Scientist: The target is a LysR substrate-binding domain-containing protein, and the sequence here may be only one domain of it. The starting binder is a nanobody of 123 residues.
Target sequence: MTDPQVSPAFRLAYVPGATPAKWVRIWNERFPVVPLTLHAVPAAEACDVLRAGRADAGLVRLPVDRTYFSAIPLYTETTVVVVPKDHVITAADEVTVADLADEVLFHPLDDVFAWDRPPGEPAFERPATTEDAVELVAAGVGLLVVPQSLARLHHRRDLTYRPVADAPQSAVALAWPEEATTDLVEDFIGIVRGRTVNSSRGRKTTEPEPPKAKAGARRKPAAGKAAARNPRGGSDASKGAKRRKPRRRG
Starting nanobody sequence: QVQLVETGGGLVQAGGSLRLSCVASGGTSNIRSYGWFRQAPGKERDFVAGIMLKAGSIYYQDSVKGRFTISRDNAKNTVYLQMNSLKPEDTAVYYCKATYRVPSVPLGMSSVWGRGTLVTVSS

The two are predicted to dock like this:
């Protein structure tokens, strides 16, 4: 009877519209003996998944409870209005929130925006999900304002979208429970901050550099703590060694 | 129940002008926007110009900017399309569209089309 296999794994949750592929490729190059597993989770459940320890870190939309979670903002997204292809707004390259004053705008229960005064005309009922709201837009009964990644995720042949220049933007962050900042979490933090493998963090428990010392052919200098320094702290990079690139899905 | 009637189509020489009118009736206080669309033979219906009543925003398809002007007379519930410097490629059936708020349990929008008016621009 063989011993059970014991190997560390890094479990990364991600919400709809987030695209972890770039960082996953860098992880696999740098830590080939530590598997990274992806866990797609609904946005409303992402923080609970992290609290329950069902993932080690997550790509989530801000805000999060910063008394419990550490978070690193990664990027913001263009906010767009989803419209039928025959909508008059499609004549413009972009619109403002004020341009939407005549529209019924849906605010699904999983909406990522907190409006002080919602634009447009309210609907009686909020759709349960962004996907349901997209179906209502396709039926011609209103419009939907979302981050561009969600407009792409719920793409339909009969719909298009336009930027809303003055709308709030959604931000995607790496989040994890602060009290569970493991060595593997720190390794992934280094990847998202652009650190190299022989930064001052060199605290990986397994030590097999042979597979690749360089996966990031592209080089980055070691960076300061507030900017890109490592370890505190903070860590980085060997000078001159170098390495790997993000690849965003298209 | 909003209804739309277009008038003002006809035959005109290239370089000429026409003014289309669209008169709305029935429930006009719920109207939120008007648009003009056109359909050339064998082609899909294409946006021409639109006006948003509350925002005041006006939109034009690139091919008509500077030549066509959309306007409205609120007292008459009428929207106009002034078409100047007409070209043979402007030949189409022109349709008026209105969008309006539906007073129902889920408040939403609907739209209605006029029956269209033919514009023919000869060389």
């Amino acid at each position: 009877m063989t011993d059970p296999q014991v190997s560390p794994a890094f479990r990364l949750a991600y919400v709809p519209g987030a695209t972890p592929a770039k960082w996953v490729r860098i992880w696999n190059e740098r830590f080939p003996v530590v598997p990274l597993t992806l866990h797609a989770v609904p946005a409303a459940e992402a923080c609970d998944v992290l609290r329950a320890g069902r993932a080690d870190a997550g790509l989530v939309r801000l805000p999060v409870d910063r008394t419990y979670f550490s978070a690193i903002p990664l990027y913001t997204e263009t906010t767009v209005v989803v419209v039928p292809k025959d909508h008059v707004i499609t004549a413009a390259d972009e619109v403002t929130v004020a341009d939407l004053a005549d529209e019924v705008l849906f605010h699904p229960l999983d909406d990522v925006f907190a409006w002080d005064r919602p634009p447009g005309e309210p609907a009686f009922e909020r759709p349960a999900t962004t996907e349901d709201a997209v179906e209502l837009v396709a039926a011609g009964v209103g419009l939907l304002v979302v981050p561009q990644s969600l407009a792409r995720l719920h793409h339909r042949r009969d719909l298009t979208y336009r930027p809303v220049a003055d709308a709030p933007q959604s931000a995607v962050a790496l989040a994890w429970p602060e009290e569970a900042t493991t060595d593997l979490v720190e390794d992934f933090i280094g990847i998202v901050r652009g650190r190299t493998v022989n930064s001052s963090r060199g605290r990986k428990t397994t030590e097999p550099e042979p597979p690749k010392a360089k996966a990031g052919a592209r080089r980055k200098p070691a960076a300061g703590k507030a900017a890109a320094r490592n370890p505190r702290g903070g860590s980085d990079a060997s000078k001159g060694a170098k390495r790997r690139k993000p690849r965003r899905r298209g | 129940q909003v209804q739309l009637v277009e008038t003002g189509g006809g035959l005109v020489q290239a370089g000429g002008s026409l003014r289309l009118s669209c008169v709305a009736s029935g429930g006009t206080s719920n109207i939120r926007s008007y648009g003009w669309f056109r359909q050339a033979p064998g082609k899909e219906r294409d946006f021409v110009a639109g006006i948003m009543l509350k925002a005041g925003s006006i939109y034009y398809q690139d091919s008509v900017k500077g030549r066509f002007t959309i306007s409205r007379d609120n007292a008459k519930n009428t929207v106009y399309l002034q078409m100047n410097s007409l070209k043979p490629e402007d030949t189409a059936v022109y349709y008026c569209k209105a969008t309006y708020r539906v007073p129902s349990v889920p408040l939403g929008m609907s739209s209605v089309w006029g029956r269209g008016t033919l514009v023919t621009v000869s060389s």
Where on the target does the binder sit, and how much of this is measured?

Colleague: None of it is measured: the structures are modelled, and every verdict on binding is a computed prediction taken from a model's score for the interface. The modelled site combines helix and loop surface. One part is small and greasy, with target residues V88, I89, A91 and A92. Around it lie acidic residues: E94, D99, D102, E103, E121 and E125. A further loop region offers V104, F106, F124 and V141. Numbers run sequentially along each chain, so the nanobody's do not follow an antibody numbering scheme.

Scientist: What does the starting nanobody do there?

Colleague: In CDR1, its R32 forms a salt bridge with target E121 and lies against D102. In CDR2, Y59 covers V88, I89 and A92, S57 hydrogen-bonds to D99, and the backbones of K54 and A55 hydrogen-bond to D102. In CDR3, R101 forms a second salt bridge with E121, L107 rests on F124, and M109 touches V104 while its backbone pairs with that of V141. Framework residue F47 adds contact with V88 and A91.

Scientist: Take G50 in CDR2 first. What happens with G50N?

Colleague: This variant is expected to be a far weaker binder, so the starting design stays the best design so far. G50 makes only slight contact with target V88, and with N50 the model no longer settles on a reliable placement. Asparagine is larger and more polar than glycine, which may not suit a spot beside a valine, though the contacts alone don't prove it.

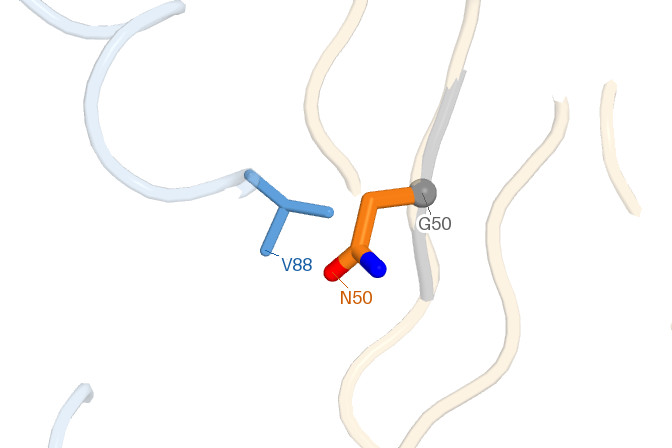
Close-up of G50N laid onto the earlier design's pose, with the old side chain in gray, the new one in orange and target residue V88 in blue. Each close-up shows one of several predicted models, with close polar atoms joined by dashes; the discussion ignores those that don't recur across predictions.

Scientist: Now S57R, also in CDR2.

Colleague: Predicted affinity is higher, and S57R is carried forward. S57 has a single hydrogen bond to target D99. R57 forms a salt bridge with D99, lies against it, and hydrogen-bonds through its side chain to the backbone of E94. Elsewhere, Y59 gains contact with A91 while M52 loses V88. The likely reason is charge: a positive side chain suits this acidic patch better than a small neutral one.

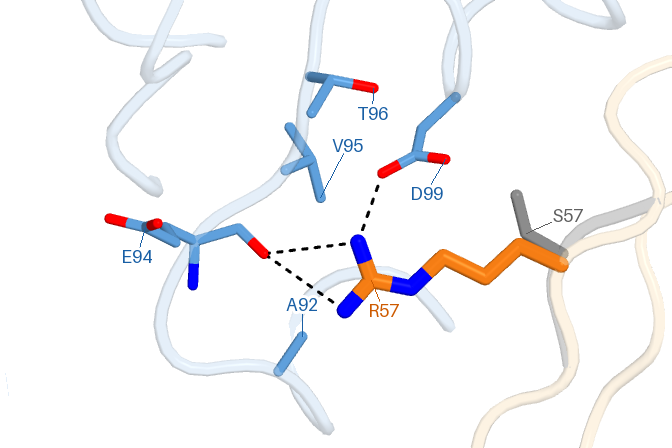
Close-up of S57R with target residues A92, E94, V95, T96 and D99.

Scientist: On top of that, a double variant in CDR2: K54R with Y59L.

Colleague: The pair is predicted to weaken binding, so neither mutation is kept. R54 holds on to everything K54 has, namely contact with A101 and D102 and the backbone hydrogen bond to D102, and adds a salt bridge with E121. L59 fares differently: Y59 covers V88, I89, A91 and A92, whereas leucine only grazes three of them and misses I89. R57 also loses its bond to the backbone of E94, and M52 trades D102 for V88. The loss of the broad aromatic ring at 59 is a reasonable suspect, but this variant can't separate the two mutations.

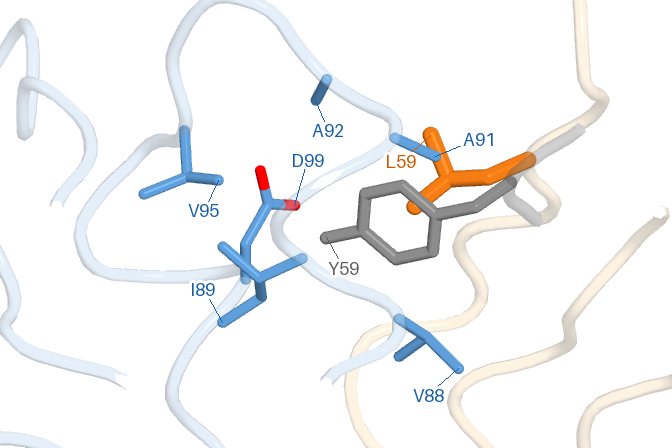
Close-up of Y59L with target residues V88, I89, A91, A92, V95 and D99.

Scientist: What about R32L in CDR1?

Colleague: The modelled interaction gets much weaker, and R32 stays. That arginine forms a salt bridge with target E121 and lies against D102. With L32, the model finds no placement it trusts. Leucine carries no charge, so it can't replace the salt bridge, and that probably accounts for at least part of the drop.

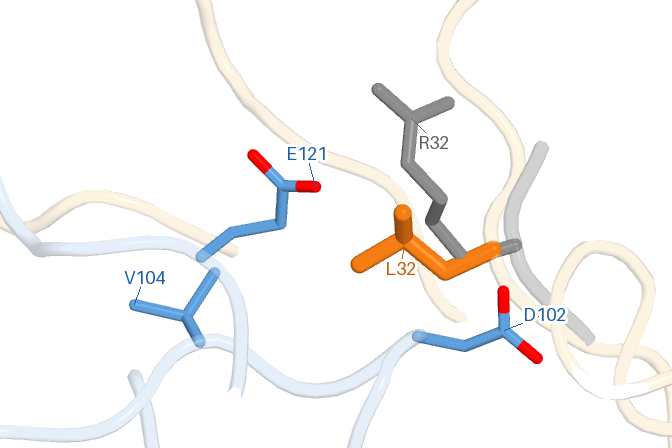
Close-up of R32L with target residues D102, V104 and E121.

Scientist: Back to position 59, with a gentler swap: Y59F.

Colleague: Here too the variant is expected to be a weaker binder, and the best design so far is unchanged. F59 touches the same four residues as Y59: V88, I89, A91 and A92. M52 even picks up V88 and E103. The only chemical difference is tyrosine's hydroxyl, so that group seems to matter, but the contacts don't show how.

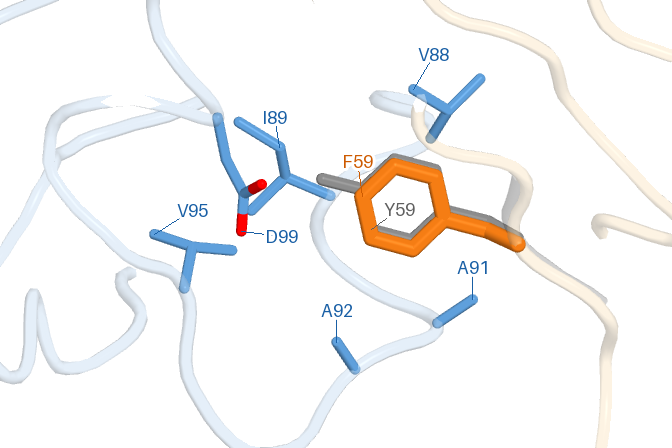
Close-up of Y59F with target residues V88, I89, A91, A92, V95 and D99.

Scientist: Next a pair across two loops: G50N in CDR2 and G108D in CDR3.

Colleague: Binding is predicted to weaken sharply, and both glycines stay. G50 lightly touches V88 and G108 lightly touches V141; with both replaced, neither new residue is placed with any certainty. G50N alone already brings a large predicted loss, which could explain this result by itself. The variant therefore says little about G108D.

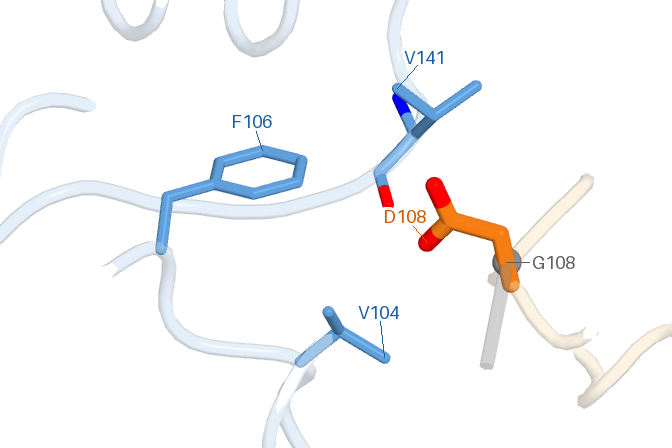
Close-up of G108D laid onto the earlier design's pose, with target residues V104, F106 and V141.

Scientist: Another pair, then: R32K in CDR1 and M109R in CDR3.

Colleague: Predicted affinity is far lower, so the best design so far keeps R32 and M109. R32 has its salt bridge with E121 and its contact with D102. M109 touches V104 and V141, and its backbone pairs with that of V141. In the variant, neither position has a dependable modelled placement. Swapping a greasy methionine for a charged arginine beside two valines looks unfavorable, but the lysine at 32 could equally be at fault.

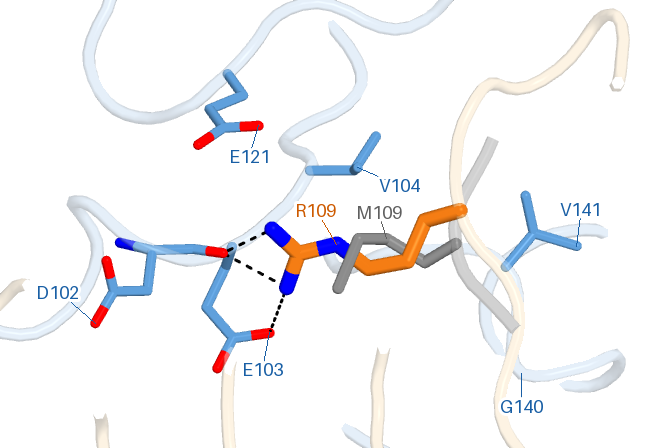
Close-up of M109R with target residues D102, E103, V104, E121, G140 and V141.

Scientist: Position 53 in CDR2 hasn't come up yet. What does L53W do?

Colleague: It is predicted to weaken binding severely, and L53 is retained. The contacts don't explain why. Leucine and tryptophan each make only marginal contact with target D102, and K54 even gains a salt bridge with E121. Tryptophan is much bulkier, so it may fit poorly here, but that is a guess from size alone.

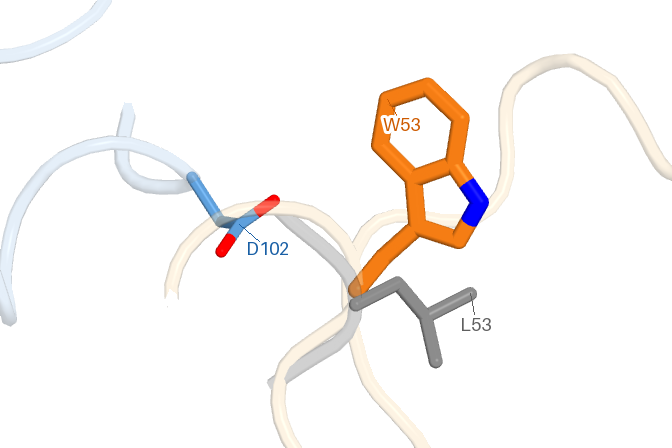
Close-up of L53W with target residue D102.

Scientist: Can R32K be judged on its own?

Colleague: Yes, and as a single mutation it is expected to make a far weaker binder, so R32 remains. Arginine's salt bridge with E121 and contact with D102 give way to a lysine the model can't place reliably. Lysine is also positive, so charge alone doesn't seem to be enough; arginine's larger, flatter head group may be what suits this spot. The result also means that R32K could account for the earlier pair without any help from M109R.

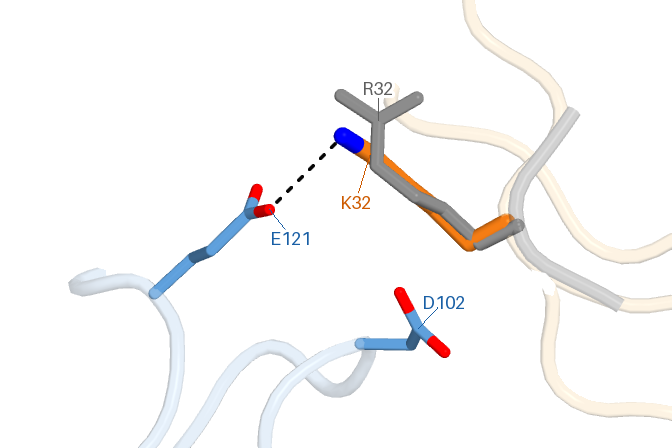
Close-up of R32K with target residues D102 and E121.

Scientist: Then Y59H in CDR2 together with G108K in CDR3.

Colleague: The modelled interaction gets far weaker, and neither mutation is adopted. Y59 covers V88, I89, A91 and A92, while G108 sits lightly by V141. Neither H59 nor K108 gets a trustworthy placement. Histidine is smaller and more polar than tyrosine, a plausible handicap on a greasy patch, but G108K was changed at the same time and the blame can't be divided.

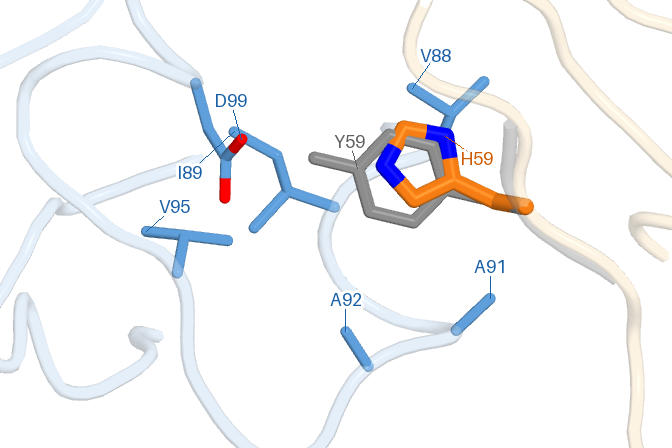
Close-up of Y59H laid onto the earlier design's pose, with target residues V88, I89, A91, A92, V95 and D99.

Scientist: Moving along CDR3, what about P106Y?

Colleague: This variant is predicted to strengthen binding, and Y106 joins S57R in the best design so far. The contacts give no clear reason. P106 rests on target F124, while Y106 has no lasting contact with the target at all. K54 gains a salt bridge with E121, but the same gain appears in the L53W variant, which is predicted to be much weaker, so it is poor evidence.

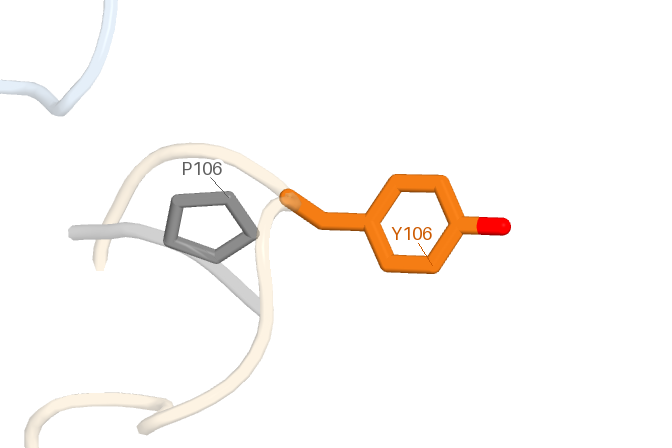
Close-up of P106Y with the old binder laid onto the new pose; no target residue is close enough to be drawn.

Scientist: Two more in CDR3, made together: T99R and L107G.

Colleague: Predicted affinity is higher again, and both mutations are carried forward. T99 has no lasting contact, whereas R99 forms a salt bridge with target E103 and hydrogen-bonds through its side chain to the backbone of G140. L107 gives up its hold on F124, and G107 merely brushes V104 and F124. Meanwhile Y106 now reaches F106 and E125 and pairs backbone to backbone with F124, while K54 loses its side-chain contact with D102. An arginine facing an acidic residue makes chemical sense, but the two mutations can't be credited separately.

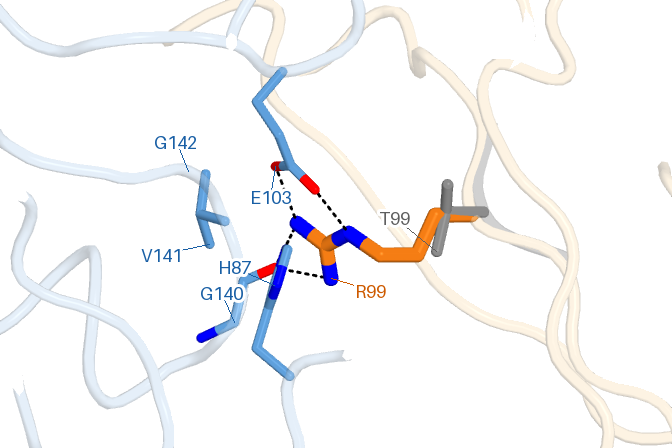
Close-up of T99R with target residues H87, E103, G140, V141 and G142.

Scientist: And S111D, further along CDR3?

Colleague: Predicted binding is essentially unchanged, so S111 stays. Neither serine nor aspartate has a lasting contact with the target, which fits the flat result. The one difference is that R99 now also lies against E103.

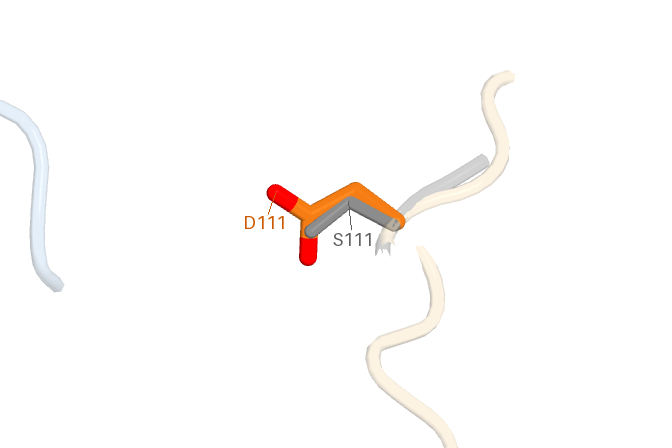
Close-up of S111D; no target residue is close enough to be drawn.

Scientist: Try L53V in CDR2 with Y106L in CDR3.

Colleague: The pair is expected to bind about as well as the best design so far, which is left as it is. V53 keeps the backbone hydrogen bond to D102 that L53 makes. Y106 touches F106, E125, P127 and L136; L106 keeps only L136, along with the backbone pairing to F124. Y59 also loses A91. Backbone pairing doesn't rely on a particular side chain, which may be why so little changes, though two opposing effects could also cancel out.

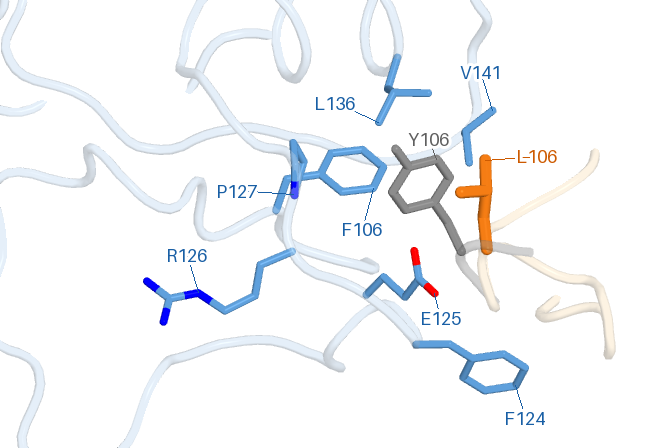
Close-up of Y106L with target residues F106, F124, E125, R126, P127, L136 and V141.

Scientist: Does R57 have to be arginine? Consider R57K.

Colleague: The prediction barely moves, and R57 is kept. Lysine holds the salt bridge with D99 but loses the hydrogen bond to the backbone of E94 and the closer contact with D99. Positive charge therefore appears to be the main requirement here.

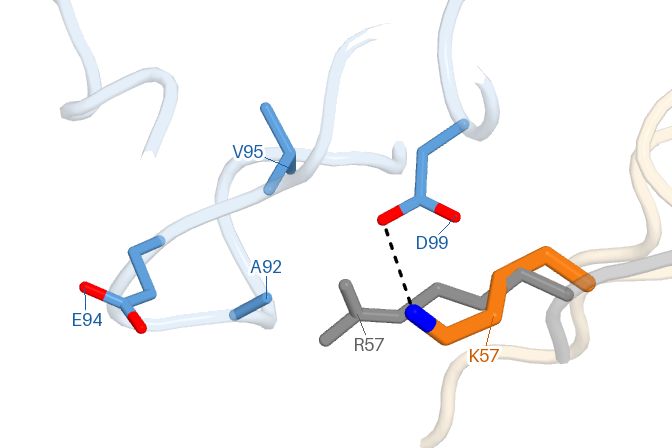
Close-up of R57K with target residues A92, E94, V95 and D99.

Scientist: The same question for CDR3: R101K?

Colleague: Again there is no real change in predicted affinity, and R101 stays. K101 keeps the salt bridge with E121 and the contact with V104, losing only the side-chain hydrogen bond to the backbone of P122. As at 57, the retained charge probably explains the tolerance.

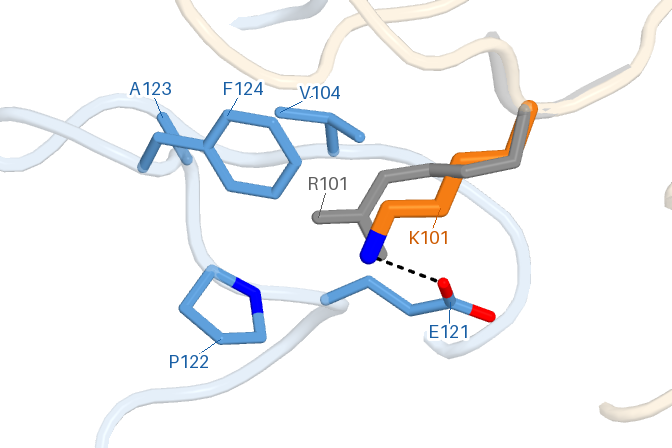
Close-up of R101K with target residues V104, E121, P122, A123 and F124.

Scientist: And Y106F, on its own?

Colleague: It comes out level with the best design so far, so Y106 remains. F106 on the binder loses the side-chain contacts with target F106, E125, P127 and L136, yet keeps the backbone pairing with F124. That pairing may matter more than the side-chain contacts.

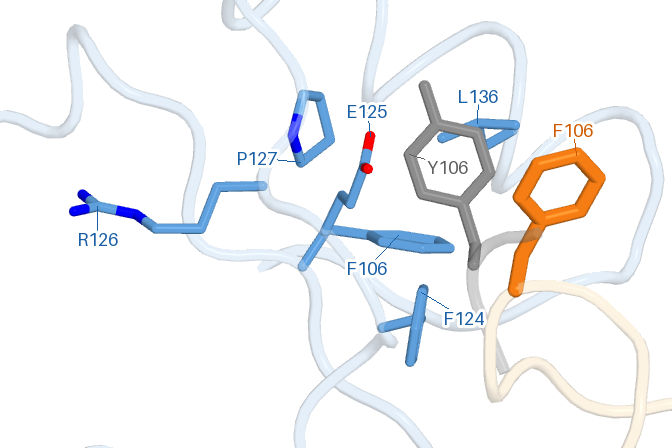
Close-up of Y106F with target residues F106, F124, E125, R126, P127 and L136.

Scientist: So which design ends up on top?

Colleague: The one carrying S57R, P106Y, T99R and L107G. It is predicted to bind far more strongly than the starting nanobody, and its modelled interface is a confident one.
Final nanobody sequence: QVQLVETGGGLVQAGGSLRLSCVASGGTSNIRSYGWFRQAPGKERDFVAGIMLKAGRIYYQDSVKGRFTISRDNAKNTVYLQMNSLKPEDTAVYYCKARYRVPSVYGGMSSVWGRGTLVTVSS

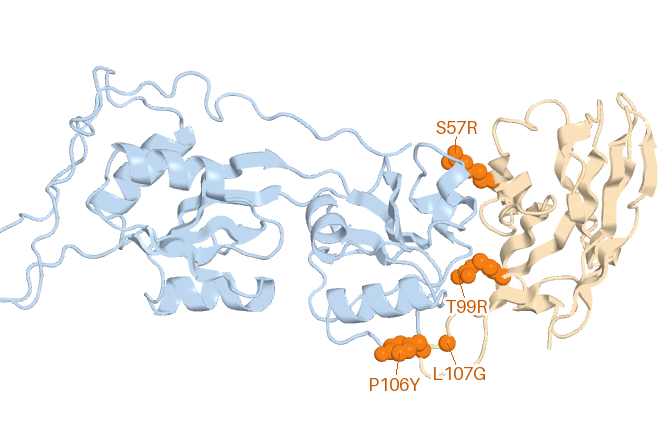
The whole final complex, with the target in pale blue, the binder in pale orange and the side chains that differ from the start shown as orange spheres.

Scientist: What does this target want from a binder, then?

Colleague: Above all, the predictions favor positive charge facing its acidic residues. Position 32 needs arginine specifically, by E121 and D102, since both leucine and lysine bring large predicted losses. Positions 57, by D99, and 101, by E121, accept arginine or lysine. Arginine at 99, by E103, looks promising, but it was only tried alongside L107G.

Scientist: And the greasy patch?

Colleague: It favors tyrosine at 59, over V88, I89, A91 and A92. Phenylalanine is predicted to be weaker even alone; leucine and histidine also do worse, though each came with a second mutation. F47 and M109 supply further greasy contact, but F47 was never varied and M109 never on its own.

Scientist: What should a designer avoid, and where is there freedom?

Colleague: The predictions advise against asparagine at 50 and tryptophan at 53. Valine at 53 seems acceptable, judging from one paired variant. At 106, tyrosine improves on proline, and phenylalanine matches tyrosine; leucine does too, in that same pair. Position 111 tolerates aspartate. Position 108 remains open, because its mutations always came with another. An extra salt bridge isn't a reliable sign of success either: K54R with Y59L gains one and is still predicted to be weaker.